Design of a minibinder against an HxlR family regulator

A phenylalanine at the start of a helix, directly after an arginine, marked the site on the target, an HxlR family transcriptional regulator from Actinomycetes. All structures and binding effects reported here were computed, not measured.

Target sequence: MSPESKISGPIDDEPACSIERSLQILGERWALLVLREIFAGRHRFAEIQASLGVAPNLLSARLKLLVEAGVVRTRTYQEPGSRHRRSYHLTQAGEELRIVLAALQQWGDRHRPRPSGPSSLRRTRSTGEAVNVGFVDEEGREVPCAEVAFVVEPAPGD

Starting 66-residue minibinder: MNPYIKGLLQVIDDEDMKDEALDYVEMIVDKKIPITKELLERIIDFLDKYGGDSDKLKNELKKLVQ

Computed backbone of the complex, before any changes:
Amino acid sequence: MSPESKISGPIDDEPACSIERSLQILGERWALLVLREIFAGRHRFAEIQASLGVAPNLLSARLKLLVEAGVVRTRTYQEPGSRHRRSYHLTQAGEELRIVLAALQQWGDRHRPRPSGPSSLRRTRSTGEAVNVGFVDEEGREVPCAEVAFVVEPAPGD
Amino acid sequence: MNPYIKGLLQVIDDEDMKDEALDYVEMIVDKKIPITKELLERIIDFLDKYGGDSDKLKNELKKLVQ
């Protein structure tokens, strides 16, 4: 906890840790599973709720959180002779979470496997070939996980 | 119970979730899910309170009564 929060202004209490800032959104129960539904092509509230079985008021709160965070956006469409159809879609920021979901899926399949195997797979759209999550360097070469260190960057001026 | 009907019943009387309730109603129509006369009457009451033009939606719902 920083005693010098006045540097950022009187209400700025943003955590320094980027994982912690991400968890303010993604760490809420169901948030990542709601995103998984939207990635799978379920865009309507009732569709997502029926698939997850989550209480509707909780799903509503999570979708609101994701919309307010700029991860999800709503679209409203009205067909002739129908009322409004509201749908939930990923923003650019939301699309970038695909790799986070994929990493969780990959870890879960490896370390918490089902006897019947994975429930879904990751495949390229063009060839249908399986893909895995990994680290790559600036030249696109795979880097083993054990070679990657999280290095703390020094703060300016201290 | 069909999950869309179950979901609708959880929210149909909640004024804070009227948009979500409408989404369940539209899903019931889109999936052609059978409903009872009693549910139809509740949905019609909901649509009247929600407002707007709901005549086509009501007509589609009447076709789903078992």

The binder's second helix lay across target R44, F45 and A46, while its first reached target A50 and P56. Each round changed the parent, the best design up to that point.

Round 1. Together, P3N, V11G and M27R were predicted to compromise affinity severely. No reliable complex emerged. Binder V11 had rested against target P56, and M27 against target R44, A46 and E47. Lost nonpolar contact or a new positive charge beside R44 could have been responsible. The parent was kept.

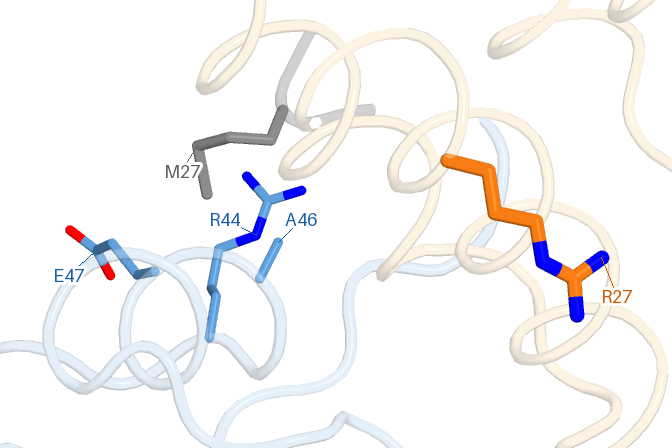
M27R overlaid on the parent's pose near target R44, A46 and E47, with the old side chain gray, the new orange and the target blue. Here and below, any dashes link polar atoms that lie close in one sampled model; the description keeps to bonds found in a majority of the models.

Round 2. With D23I, modelled recognition deteriorated sharply. The binding mode became uncertain, and the change was dropped. Binder D23 had formed a salt bridge with target R44 and hydrogen bonds to the backbone of F45 and A46, none of which an isoleucine side chain can make.

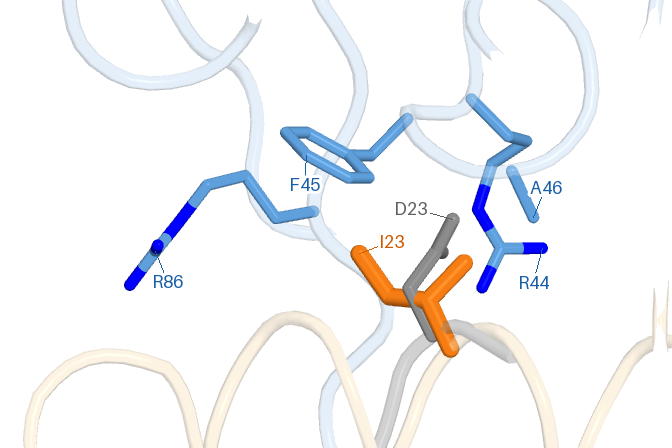
D23I with target R44, F45, A46 and R86.

Round 3. In the calculation, P3K, D23W and M27R appeared to compromise binding heavily. The variant could not be placed reliably and was discarded. Tryptophan replaced the aspartate's polar bonds with bulk, and arginine again sat near target R44, but their effects were not separated.

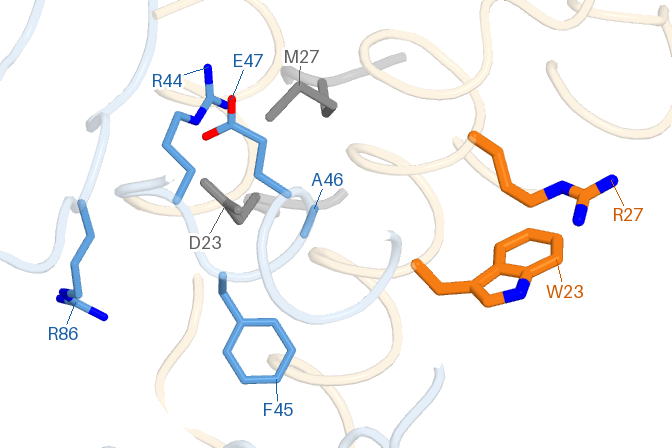
D23W and M27R overlaid on the parent's pose near target R44, F45, A46 and E47.

Round 4. The M27I change boosted predicted affinity. Isoleucine kept methionine's contacts with target R44 and A46 but not with E47. A shorter, less flexible hydrophobic side chain may have fitted this patch better. The variant became the parent.

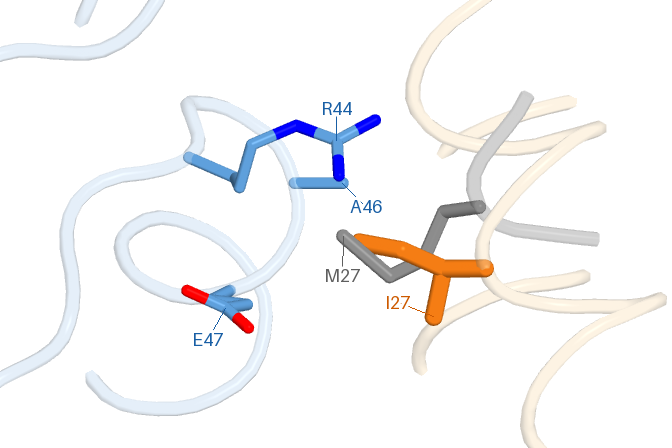
M27I with target R44, A46 and E47.

Round 5. When M17L, D19E and D53K were made, computed recognition continued essentially unaltered. Binder L17 still met target P56 but lost F45 and N57, while E19 preserved the salt bridge to target R86. Binder residue 53 merely traded a marginal contact with target G81 for one with R83. The parent stayed.

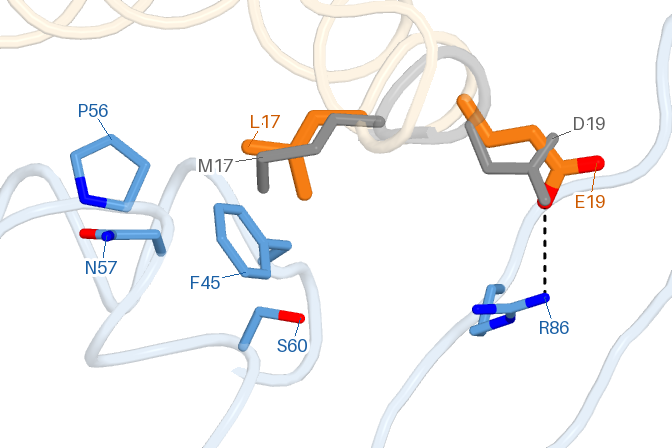
M17L and D19E with target F45, P56, N57 and R86.

Round 6. In the model, D23G appeared to weaken binding greatly. No dependable arrangement was found, and the change was rejected. Glycine left no side chain to bond with target R44 or the F45 and A46 backbone, and may also have loosened the binder's helix.

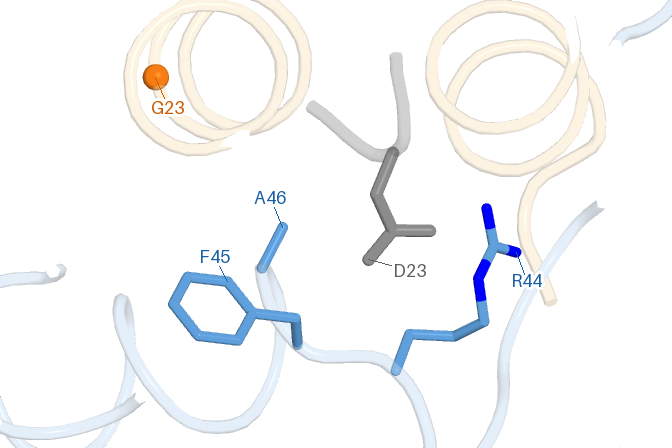
D23G overlaid on the parent's pose near target R44, F45 and A46.

Round 7. The Y24L, I27F and K49Q changes compromised predicted affinity. Binder Y24 had touched target F45, A46 and Q49 and hydrogen-bonded to Q49, whereas leucine reached only A46. That loss plausibly outweighed new contacts from binder F27 to target E47 and from the binder's G51 backbone to target R83. Binder residue 49 made no lasting contact in either form. The parent was retained.

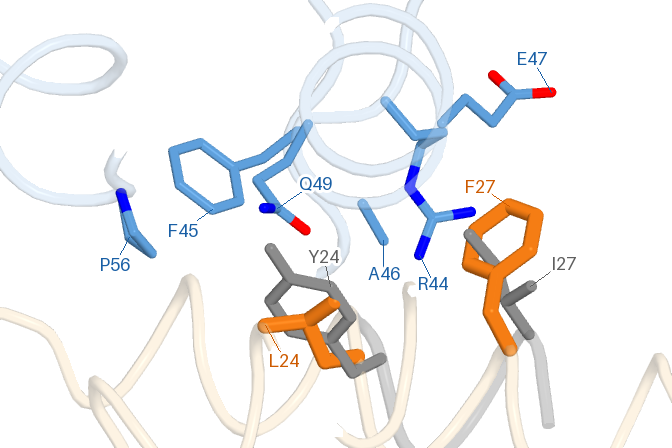
Y24L and I27F with target R44, F45, A46, E47 and Q49.

Round 8. Once D23A was made, predicted recognition fell steeply. The complex was again poorly defined, and alanine was not kept. Because alanine favors helices, the result pointed to the missing polar bonds with the target more than to a loosened helix.

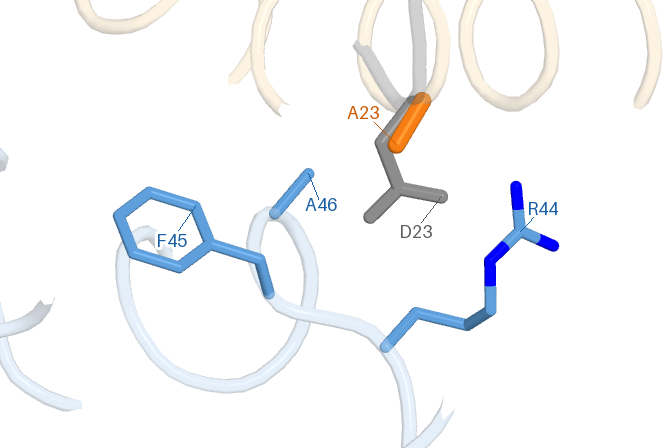
D23A overlaid on the parent's pose near target R44, F45 and A46.

Round 9. By the calculation, D23S appeared to compromise binding severely. No trustworthy complex formed, so the parent stood. Serine can hydrogen-bond but cannot form a salt bridge with target R44, and in this parent its hydroxyl was apparently insufficient.

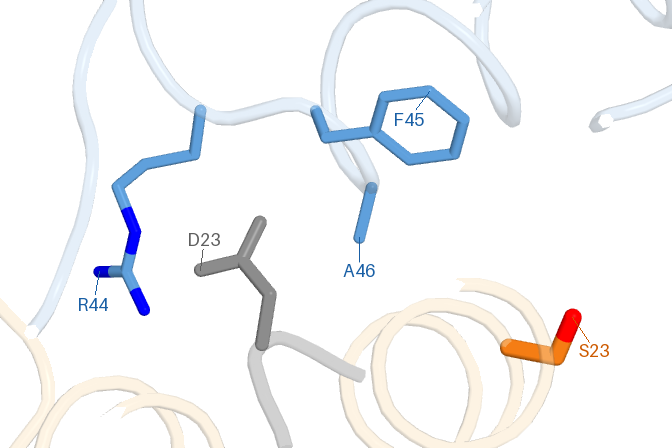
D23S overlaid on the parent's pose near target R44, F45 and A46.

Round 10. The G7R, D19Y and D53Y changes greatly reduced predicted affinity. The binder's placement was uncertain, and the set was dropped. Tyrosine removed binder D19's salt bridge to target R86, while large side chains replaced small ones that had grazed target Q49 and G81. Either lost charge or crowding could have contributed.

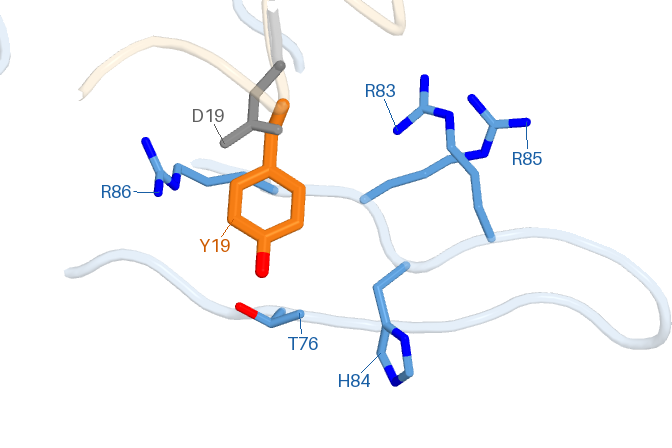
D19Y with target R83, H84, R85 and R86.

Round 11. With D19S, E20D and Y24L in place, modelled recognition deteriorated drastically. No credible binding mode remained, and none was kept. The changes removed the acid facing target R86, shortened a side chain lying against target F45, and took away the tyrosine bonded to target Q49.

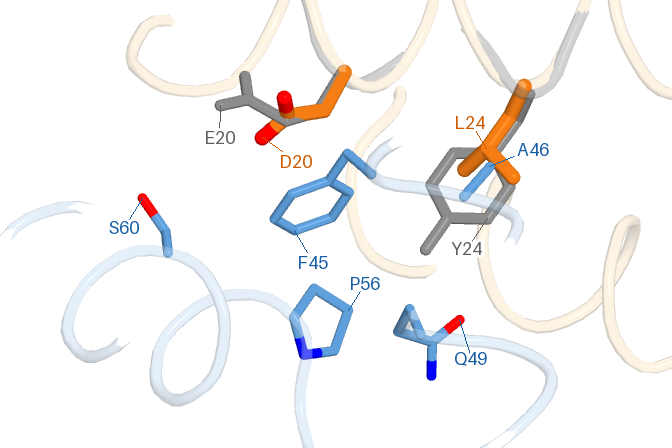
Y24L and E20D overlaid on the parent's pose near target F45, A46, Q49 and S60.

Round 12. In the model, M17L, D23S and L57Y appeared to boost binding. Binder S23 held the hydrogen bonds to the target's F45 and A46 backbone without the R44 salt bridge. Binder Y57 reached target S82, where leucine had made no steady contact, and L17 touched only target N57. Elsewhere, binder E20 gained a hydrogen bond to target S60, D19 and I27 added contacts with target R86 and E47, and E26 lost its salt bridges to target R44 and R85. Since D23S alone had fared badly, its companions apparently compensated, although neither was tested singly. This variant became the parent.

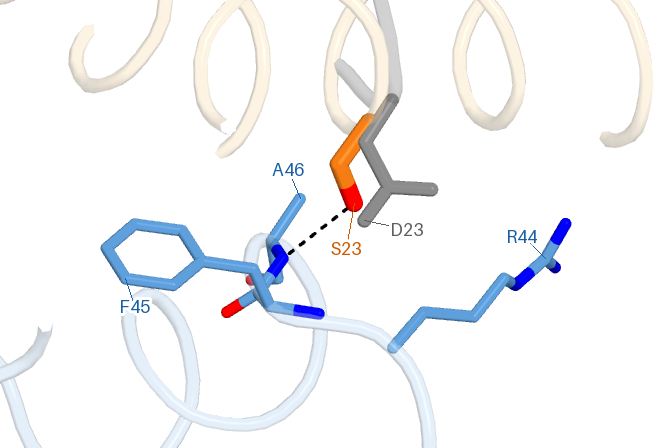
D23S with target R44, F45 and A46.

Round 13. The P3L, I5A and K58Y changes sharply compromised predicted affinity. Binder residue 3 still only brushed target A50, and residues 5 and 58 had no steady target contact. The salt bridge to target R85 passed from binder D30 to E26. These small differences did not explain the loss. The parent was kept.

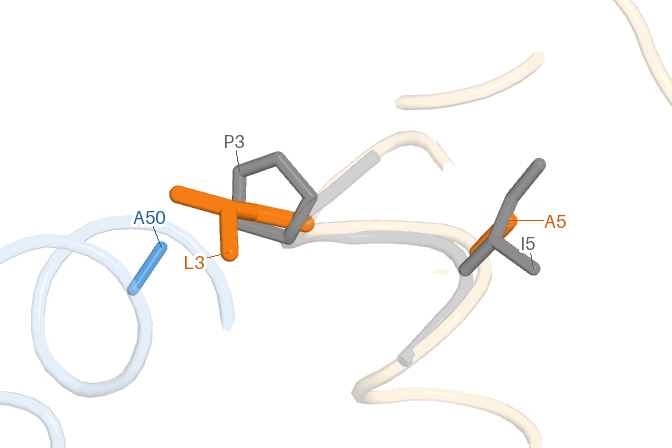
P3L and I5A with target A50.

Round 14. When Y4D, D30Y and Y50V were made, computed recognition worsened greatly. The complex could not be modelled reliably, and the set was rejected. Binder Y4 had covered target A46 and A50, a nonpolar patch probably ill suited to aspartate. Binder D30 had formed salt bridges with target R44 and R85, which tyrosine cannot do, while binder Y50 had only skimmed target R83.

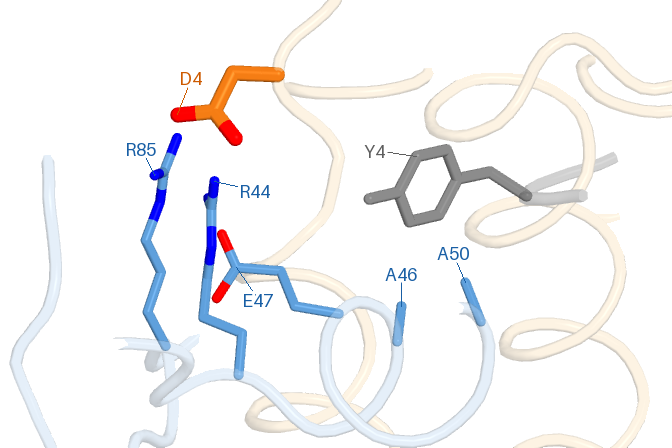
Y4D overlaid on the parent's pose near target A46 and A50.

Round 15. In the calculation, D14N, D19E and K56D appeared to strengthen binding. Binder E19 lay against target R86 without aspartate's salt bridge, and D56 gave up lysine's salt bridge to target E79, only grazing G81. Binder N14 lightly touched target N57, and L17 regained target P56. The contacts offered no clear cause, but all three changes were carried forward.

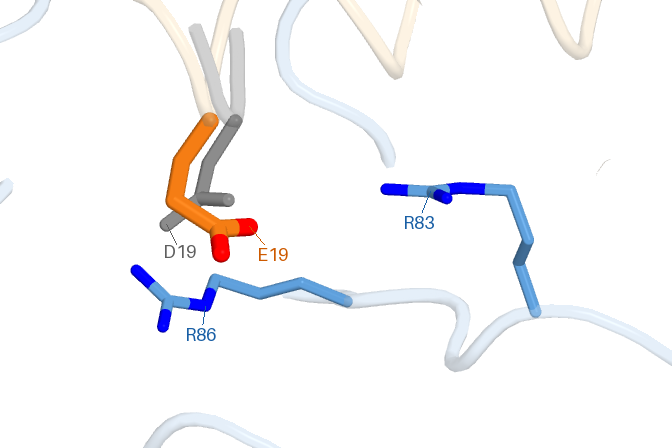
D19E with target R83 and R86.

Round 16. The E19D reversion severely compromised predicted affinity. Aspartate scarcely reached target R86, the binder shifted, and binder L22 lost target R83. With charge unchanged, glutamate's extra length apparently mattered in this parent, although earlier parents had accommodated aspartate. E19 was retained.

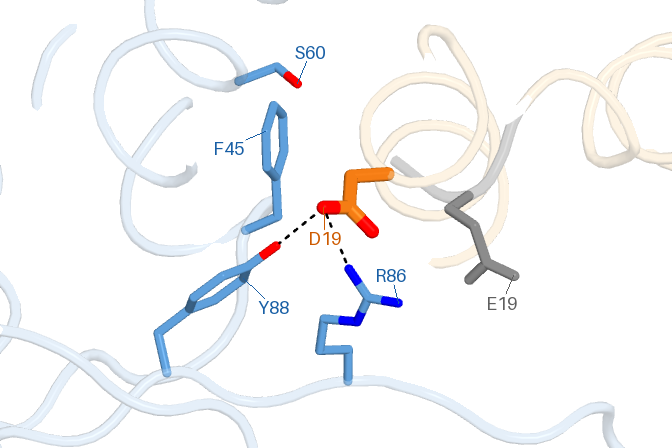
E19D with target F45, S60, R86 and Y88.

The best design was that of round 15, which carried D14N, M17L, D19E, D23S, M27I, K56D and L57Y. It was predicted to bind far better than the starting design, through a confidently modelled interface in which binder Y57 now rested against target R83 and hydrogen-bonded to R85.

Final sequence: MNPYIKGLLQVIDNEDLKEEALSYVEIIVDKKIPITKELLERIIDFLDKYGGDSDDYKNELKKLVQ

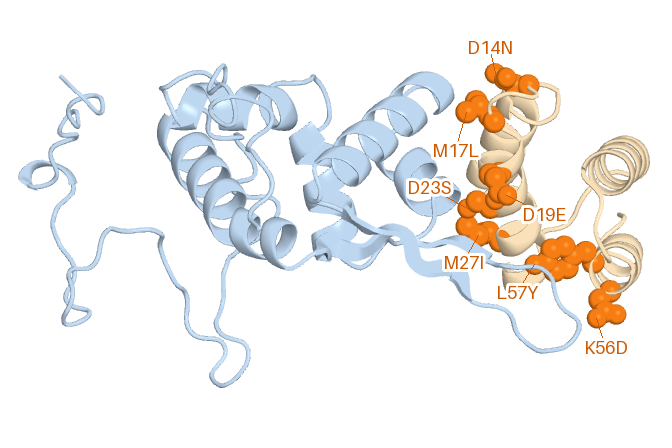
The final complex, with the target pale blue, the binder pale orange and the side chains that differ from the start as orange spheres.

The predictions favored an interface centered on the binder's second helix. Position 23 needed a small hydrogen-bonding side chain for the target's F45 and A46 backbone: aspartate, or serine when accompanied by L17 and Y57. Isoleucine was preferred over methionine at 27, against target R44 and A46, and glutamate over aspartate at 19 in the final design, against target R86. Less direct evidence, from grouped changes, supported binder Y24 against target F45 and Q49, E20 near target F45 and S60, D30 between target R44 and R85, Y4 over target A46 and A50, and V11 beside target P56. The predictions argued against glycine or nonpolar residues at 23 and, more tentatively, against arginine at 27, leucine at 24 and removing the acids that faced the target's arginines.